Minibinder design against a Cytophagales Uma2 family endonuclease

The starting design was a 63-residue minibinder that laid one β-strand along a strand of its target, a Uma2 family endonuclease from Cytophagales, and rested a helix beside it. All structures and outcomes here were computed by structure prediction, and binding was never measured.

Target sequence: MTASQPILKTYTFDEYVALEQSEGIRYEYWDGQVIAMAGTTKRHNRIVQSLSRILYPFAQRNGCDVYTENVRQKLKTGQRYVYPDIIYTCDSADLENDMGVWVSSPSLLVEVVSNSTQSKDFHEKRPHYTKLPSLLYYLLVSQTDYRVEVFERNVDFWKYQVIEGADAIVNLPLLAITLSLKVIYEGISLASD

Starting binder: MERIIKVGNEEFLAIKDENGIITVPSDRYSGVEQTSPQIVTFEFSEDSFDYEEAEEIAKEIRK

Computed backbone of the complex, before any changes:
């Protein structure tokens, strides 16, 4: 069944910000195109909360900071702004600007994903994240299994790790961070069906 | 010890050594290795990575 094609509008950055404010919802911005972000579930929120609680002490010890809501990640090329679930930055310019509404130089980005969003996050986001010169780690954290995928920057290559199991440990040695899957998923019901 | 794993139209040889470490030789990845039951690791250059293939290799290695 064919519907008539809507008239698509290209937004300036100021129009994009105004759209977010007038509608009270977040949008990603891609070179004039806006994409509305869906609300999250309690499960998604709880996992983000656990990750933030684990990461915050590491950030404080290392002179870094962690953001989980309404702070944009600016991408390397074009005028592109997205909202990763967690942004971890140690960059002095990012830290100094407490009135800023985006991060430019993250060290770690985290997405909490479902089976239906995992591939989309990888294909649509990873190529842009890996172009950020500061980025050392990109994590995909499952909502449905004890599972974390880690992309780690190295000098001449990338390392990809699939880490599974309730007792498994994620080591992020370039940031001296350790994450326990048991702690990430504490209080989360992981149904096998 | 050796086992063939199949991913799409490709076959990969999984080789388990005397220490229980599983490796998978590949032209696409500079290293594929399972060092514990919980962790599969891939090393790759930016242009050579096939995510769906890597995810399925990790899944099949665990079997």
């Amino acid at each position: 069944m064919t519907a008539s094609q809507p008239i698509l509008k290209t937004y300036t950055f100021d129009e994009y910000v105004a759209l977010e404010q007038s509608e009270g919802i977040r949008y990603e911005y891609w070179d004039g195109q806006v994409i509305a972000m869906a609300g999250t579930t309690k499960r998604h929120n709880r996992i983000v909360q656990s990750l933030s609680r684990i990461l915050y002490p590491f950030a404080q010890r290392n002179g870094c900071d962690v953001y989980t809501e309404n702070v944009r990640q600016k991408l390397k090329t074009g005028q592109r702004y997205v909202y990763p679930d967690i942004i971890y930055t140690c960059d002095s310019a990012d830290l100094e600007n407490d009135m800023g509404v985006w991060v430019s130089s993250p060290s770690l980005l985290v997405e909490v994903v479902s089976n239906s969003t995992q591939s989309k996050d990888f294909h649509e986001k990873r190529p842009h994240y890996t172009k950020l010169p500061s980025l050392l780690y990109y994590l995909l954290v499952s909502q449905t299994d004890y599972r974390v995928e880690v992309f780690e920057r190295n000098v001449d290559f990338w390392k990809y790790q699939v880490i599974e199991g309730a007792d498994a440990i994620v080591n992020l040695p370039l940031l001296a961070i350790t994450l326990s899957l048991k702690v990430i998923y504490e209080g989360i019901s992981l149904a096998s069906d | 010890m050796e086992r063939i794993i199949k991913v799409g139209n490709e076959e990969f040889l999984a080789i388990k050594d005397e220490n229980g470490i599983i490796t998978v030789p590949s032209d696409r990845y500079s290293g594929v290795e399972q060092t514990s039951p919980q962790i599969v690791t891939f090393e790759f250059s930016e242009d050579s990575f096939d995510y769906e293939e890597a995810e399925e290799i990790a899944k099949e290695i665990r079997k």

Binder Q38, V40, F42 and F44 made backbone hydrogen bonds with target E164, V162, Y160 and W158, respectively. A loop carrying E46 and F49 led into the binder's helix, which ran from target F122 and H123 past R147 and E149 to E164. Each round mutated the best design so far, called the parent sequence.

Round 1. Predicted affinity for the Y51L+E55H+A58G variant fell sharply. In the binder's helix, Y51 had hydrogen-bonded to target Q118 and E149 while lying against F122, F151 and Y160; leucine touched only F122 and Y160. H55 traded a salt bridge with target R147 for hydrogen bonds to E149 and Y160, and G58 no longer reached target V162. Lost packing and a helix-weakening glycine may both have contributed.

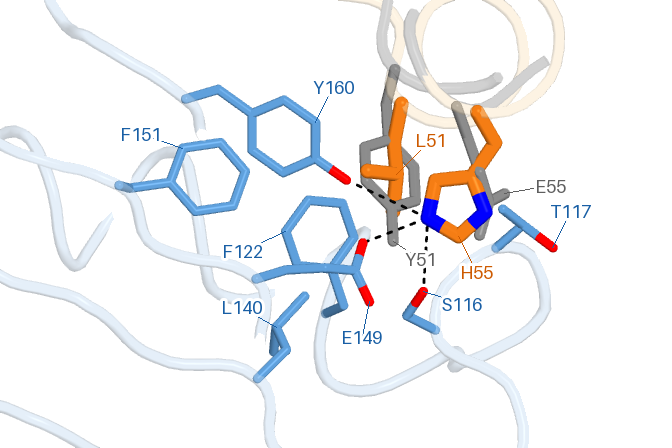
Y51L and E55H near target F122, E149, F151 and Y160, with old side chains gray, new ones orange and target residues blue. Throughout, dashed lines are the polar contacts of just the one model drawn; the text goes by what most predictions agree on, which may be fewer bonds.

Round 2. With Q38Y+F44Y+R62P, modelled binding dropped steeply. The model could not place this variant reliably, so its contacts were unknown. Binder Q38 had sat by target A168, F44 among target F151, W158 and Y160, and R62 in a salt bridge with target E164. A hydroxyl in that aromatic cluster or a proline in the helix could have been costly.

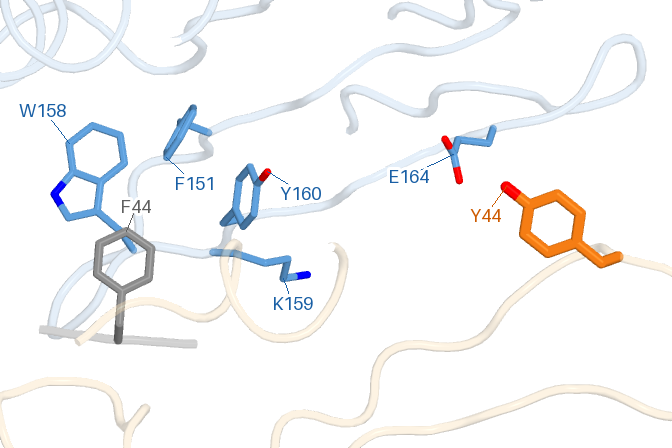
F44Y, overlaid on the parent's pose, near target F151, W158 and Y160.

Round 3. The binder bearing Y51M was predicted to engage the target less tightly than the parent sequence. Methionine touched target H123, F151 and Y160 but could not replace the hydrogen bonds to Q118 and E149, and neighboring binder residues F49 and E52 also lost contacts. The site appeared to favor tyrosine's pairing of a flat ring with a polar tip.

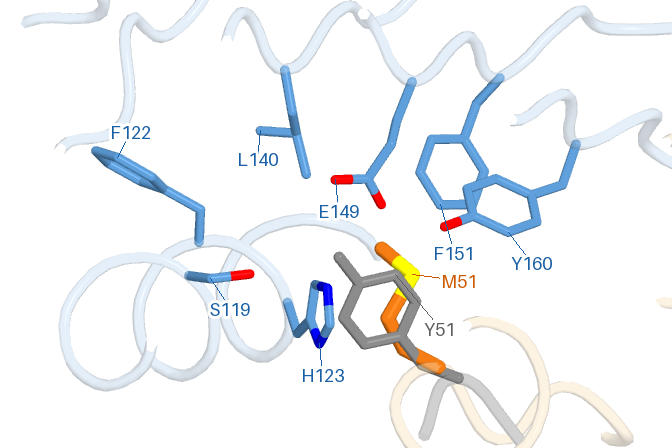
Y51M near target F122, H123, E149, F151 and Y160.

Round 4. E52D came out as a possible no-op for predicted affinity. The helix glutamate had hydrogen-bonded to target S119 and H123, whereas the shorter aspartate made no lasting contact. Those bonds apparently added little, as is common where water competes for polar groups. The parent kept E52.

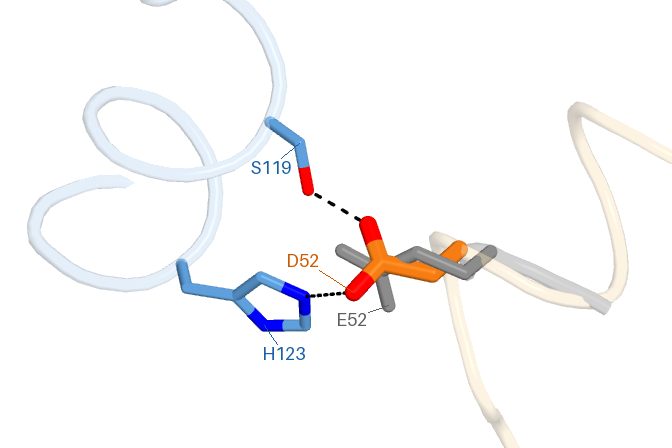
E52D beside target S119 and H123.

Round 5. Relative to the parent sequence, E55M seemed to leave modelled complex formation unaffected and was not kept. Binder E55 had bonded to target Q118 and R147 but also sat near the like-charged E149. Methionine simply rested against E149, so relief from repulsion may have offset the lost bonds.

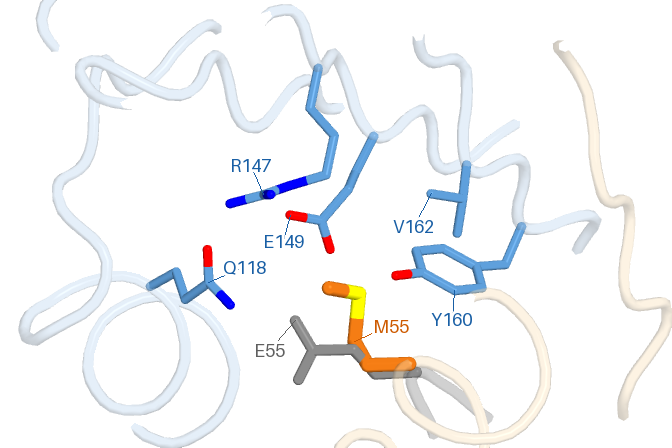
E55M near target Q118, R147 and E149.

Round 6. Predicted affinity for the A54E variant went far down, and no dependable binding pose emerged. The alanine had sat on the binder's helix directly against target Y160. That spot probably had too little room, and too little water, for a longer, charged side chain.

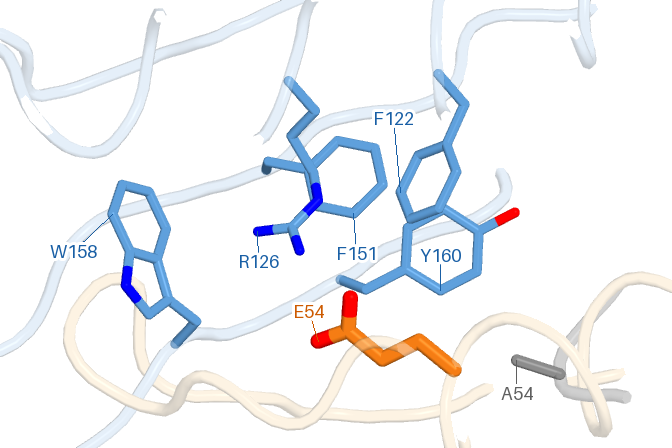
A54E, overlaid on the parent's pose, near target F122, F151 and Y160.

Round 7. F42Y+E43M+A54R was tried, and binding dropped heavily, per the model, leaving the variant's placement uncertain. Binder F42 and A54 had both touched target Y160, and E43 had touched target F157. Arginine at 54 fitted the crowding suspected in round 6, although either strand mutation could have shared the blame.

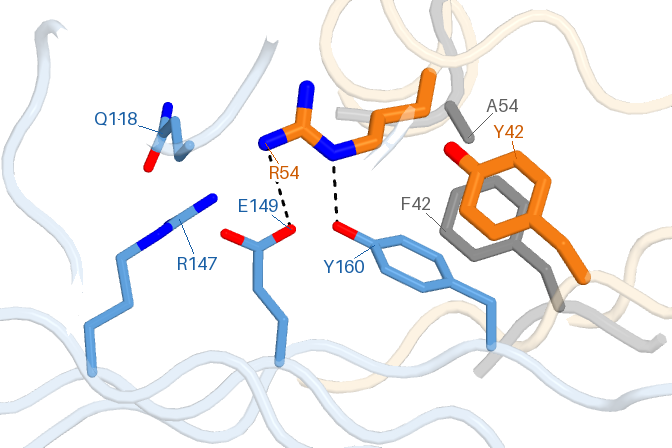
F42Y and A54R near target Q118, R147, E149 and Y160.

Round 8. The binder bearing Q38N+E55R was predicted to engage the target more tightly than the parent sequence. N38, in the loop before the pairing strand, kept glutamine's contacts and added a hydrogen bond to the backbone of target E164. R55 retained the bond to target Q118 and formed a salt bridge with E149, though it now lay near the like-charged R147. Either change could have supplied the gain, and both passed into the new parent.

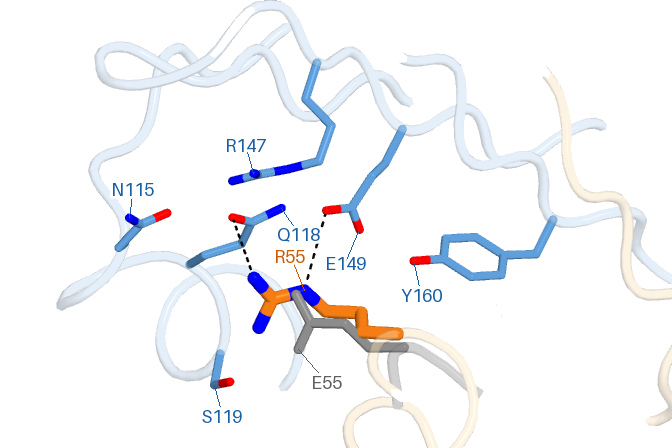
E55R near target Q118, R147 and E149.

Round 9. R62F registered as a possible gain in predicted affinity. At the end of the binder's helix, arginine had formed a salt bridge with target E164. Phenylalanine gave that up but lay against both E164 and V162. Covering the nonpolar valine was probably worth more than an ion pair at the edge of the interface. F62 was carried forward.

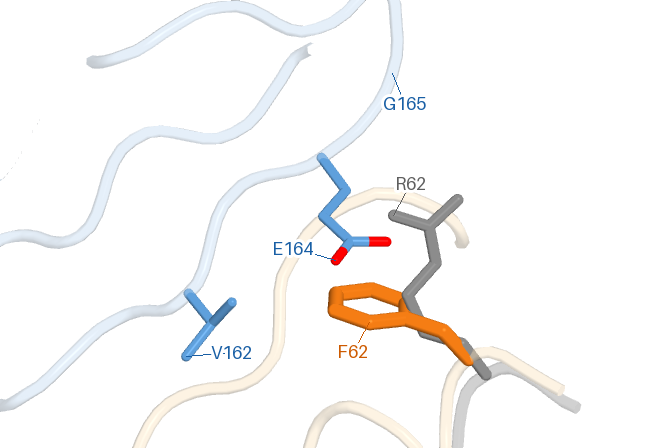
R62F beside target V162 and E164.

Round 10. Compared with the parent sequence, F42Q+F44Y seemed to strongly disfavor complex formation in the model, which found no trustworthy pose. Binder F42 had leaned on target Y160, and F44 on target R126, F151, W158 and Y160. Both mutations put polar groups into a largely aromatic patch, a plausible cause of the loss. As in round 2, F44Y was not tested alone.

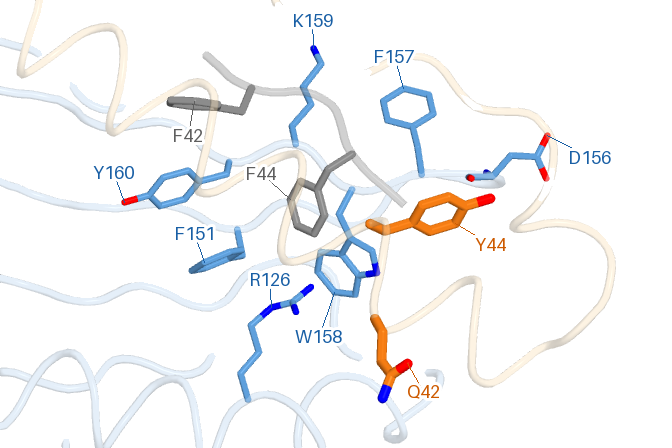
F44Y and F42Q, overlaid on the parent's pose, near target R126, F151, W158 and Y160.

Round 11. Predicted affinity for the F49M+E52N variant fell a long way, with no convincing arrangement of the complex. Binder F49 had reached from its loop to target F122, F151 and Y160, while E52 bonded to target S119 and H123. Since those bonds had been dispensable in round 4, losing the rigid ring at 49 was the likelier cause.

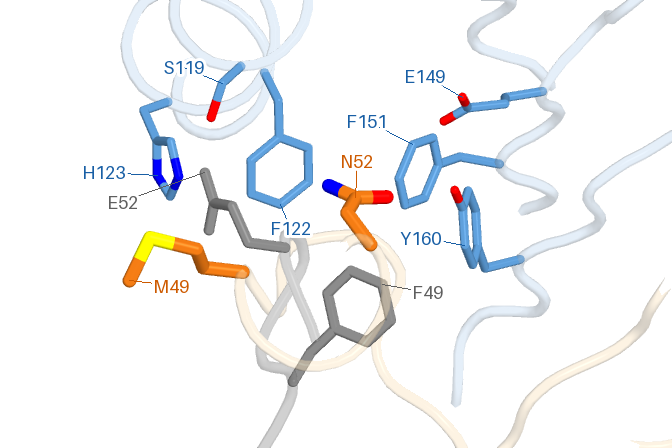
F49M and E52N, overlaid on the parent's pose, near target S119, F122, H123 and F151.

Round 12. With I5L+G31K+E52D, binding to the target rose, per the model, and all three mutations entered the parent sequence. Binder positions 5 and 31 lay in other strands and made no persistent target contact before or after. D52 kept the hydrogen bond to target S119 but lost contact with H123. The contacts did not explain the gain; with E52D neutral earlier, an effect on the binder's own fold was possible.

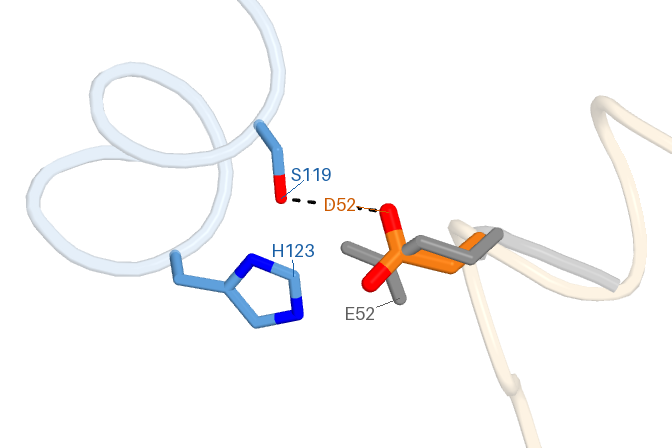
E52D near target S119 and H123.

Round 13. The binder bearing I39L was expected to engage the target about as tightly as the parent sequence. On the pairing strand, both side chains lay against target Q161 and I163, suggesting that either branching pattern fitted. I39 stayed.

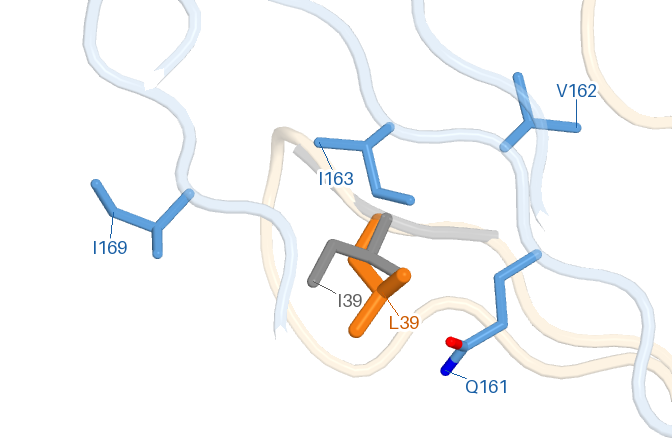
I39L beside target Q161 and I163.

Round 14. R55H was flagged as a possible no-op for predicted affinity. Histidine replaced the salt bridge to target E149 with a hydrogen bond, kept the bond to Q118 and touched R147. The salt bridge thus looked dispensable, and histidine at 55 was an unlikely sole cause of the loss in round 1. R55 was retained.

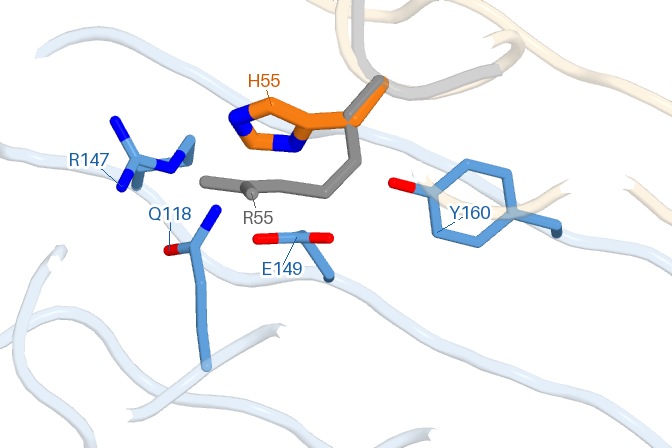
R55H near target Q118, R147 and E149.

Round 15. Relative to the parent sequence, V40W+Y51A seemed to greatly disfavor modelled complex formation. Binder W40 preserved the backbone bond with target V162 but gained no contact for its bulk. A51 touched only target F122 and H123, giving up tyrosine's hydrogen bonds and its reach to L140, F151 and Y160. Emptying that pocket probably hurt, though the tryptophan may have too.

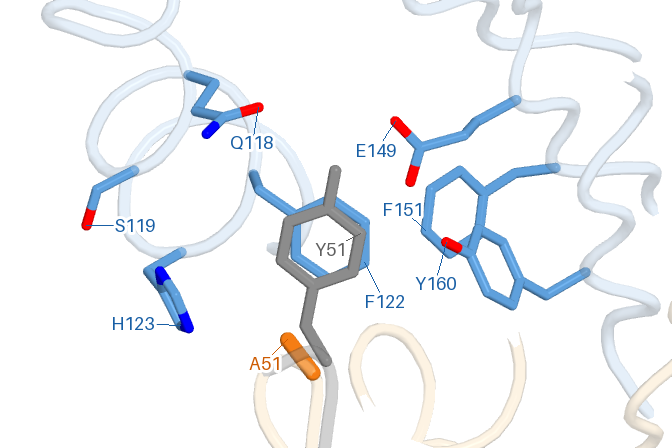
Y51A near target F122, H123, E149, F151 and Y160.

Round 16. Predicted affinity for the F42L+E46G+Y51L variant went down. Binder L42 kept phenylalanine's contacts with target Y160, while G46 lost the salt bridge to target R126 and the hydrogen bond to W158. L51 touched target F122, L140 and Y160 and bonded to H123 through its backbone, but lacked the bonds to Q118 and E149. The missing polar contacts at 46 and 51 were the likeliest costs.

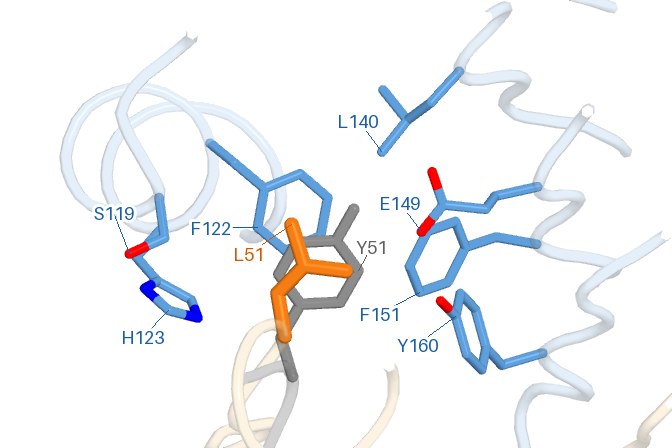
Y51L near target F122, H123, L140 and Y160.

Round 17. V40F+Y51W was tried, and modelled binding dropped markedly. Binder F40 made only the existing backbone bond to target V162. W51 hydrogen-bonded to target E149 and Y160 but lost Q118, F122 and L140, while binder F49 and R55 came away from target F122 and Q118, respectively. The larger ring may have displaced its neighbors, although its effect could not be separated from that of V40F.

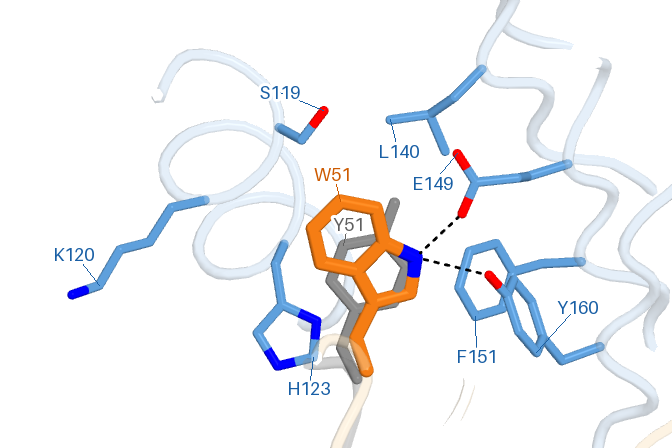
Y51W near target H123, E149, F151 and Y160.

Round 18. The binder bearing D27E was predicted to hold the target about as tightly as the parent sequence. Neither acid made lasting target contact from this binder loop, and the charge was unchanged, so little effect was to be expected. D27 stayed.

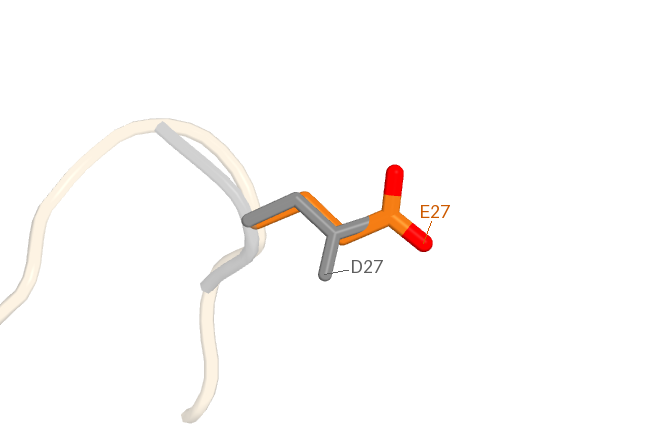
D27E, with no target residue close enough to be drawn.

The best design came from round 12 and carried I5L+G31K+Q38N+E52D+E55R+R62F. Its interface was modelled with confidence, and its predicted binding was far better than the starting design's.

Final binder: MERILKVGNEEFLAIKDENGIITVPSDRYSKVEQTSPNIVTFEFSEDSFDYDEAREIAKEIFK

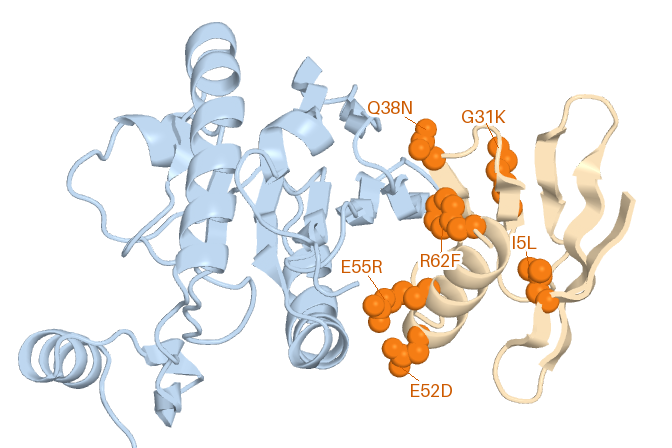
The final complex, with the target pale blue, the binder pale orange and side chains that differ from the start as orange spheres.

For this target, the predictions favored a binder that paired its backbone at 38–44 with target W158–E164 and covered the aromatic patch of target F122, F151, W158 and Y160. The best design did this with phenylalanines at 42, 44 and 49, a small alanine at 54, and a tyrosine at 51 whose hydroxyl could reach target Q118 and E149. Phenylalanine was preferred to arginine at 62, over target V162. N38 and R55 helped as a pair, while positions 39, 52 and 55 tolerated some substitution.

The clearest things to avoid were replacing Y51 and putting a long, charged side chain at 54. Polar groups at 42 or 44, methionine at 49, large rings at 40, glycine at 46 or 58 and proline at 62 were also suspect, though their predicted losses came only in combination with other mutations.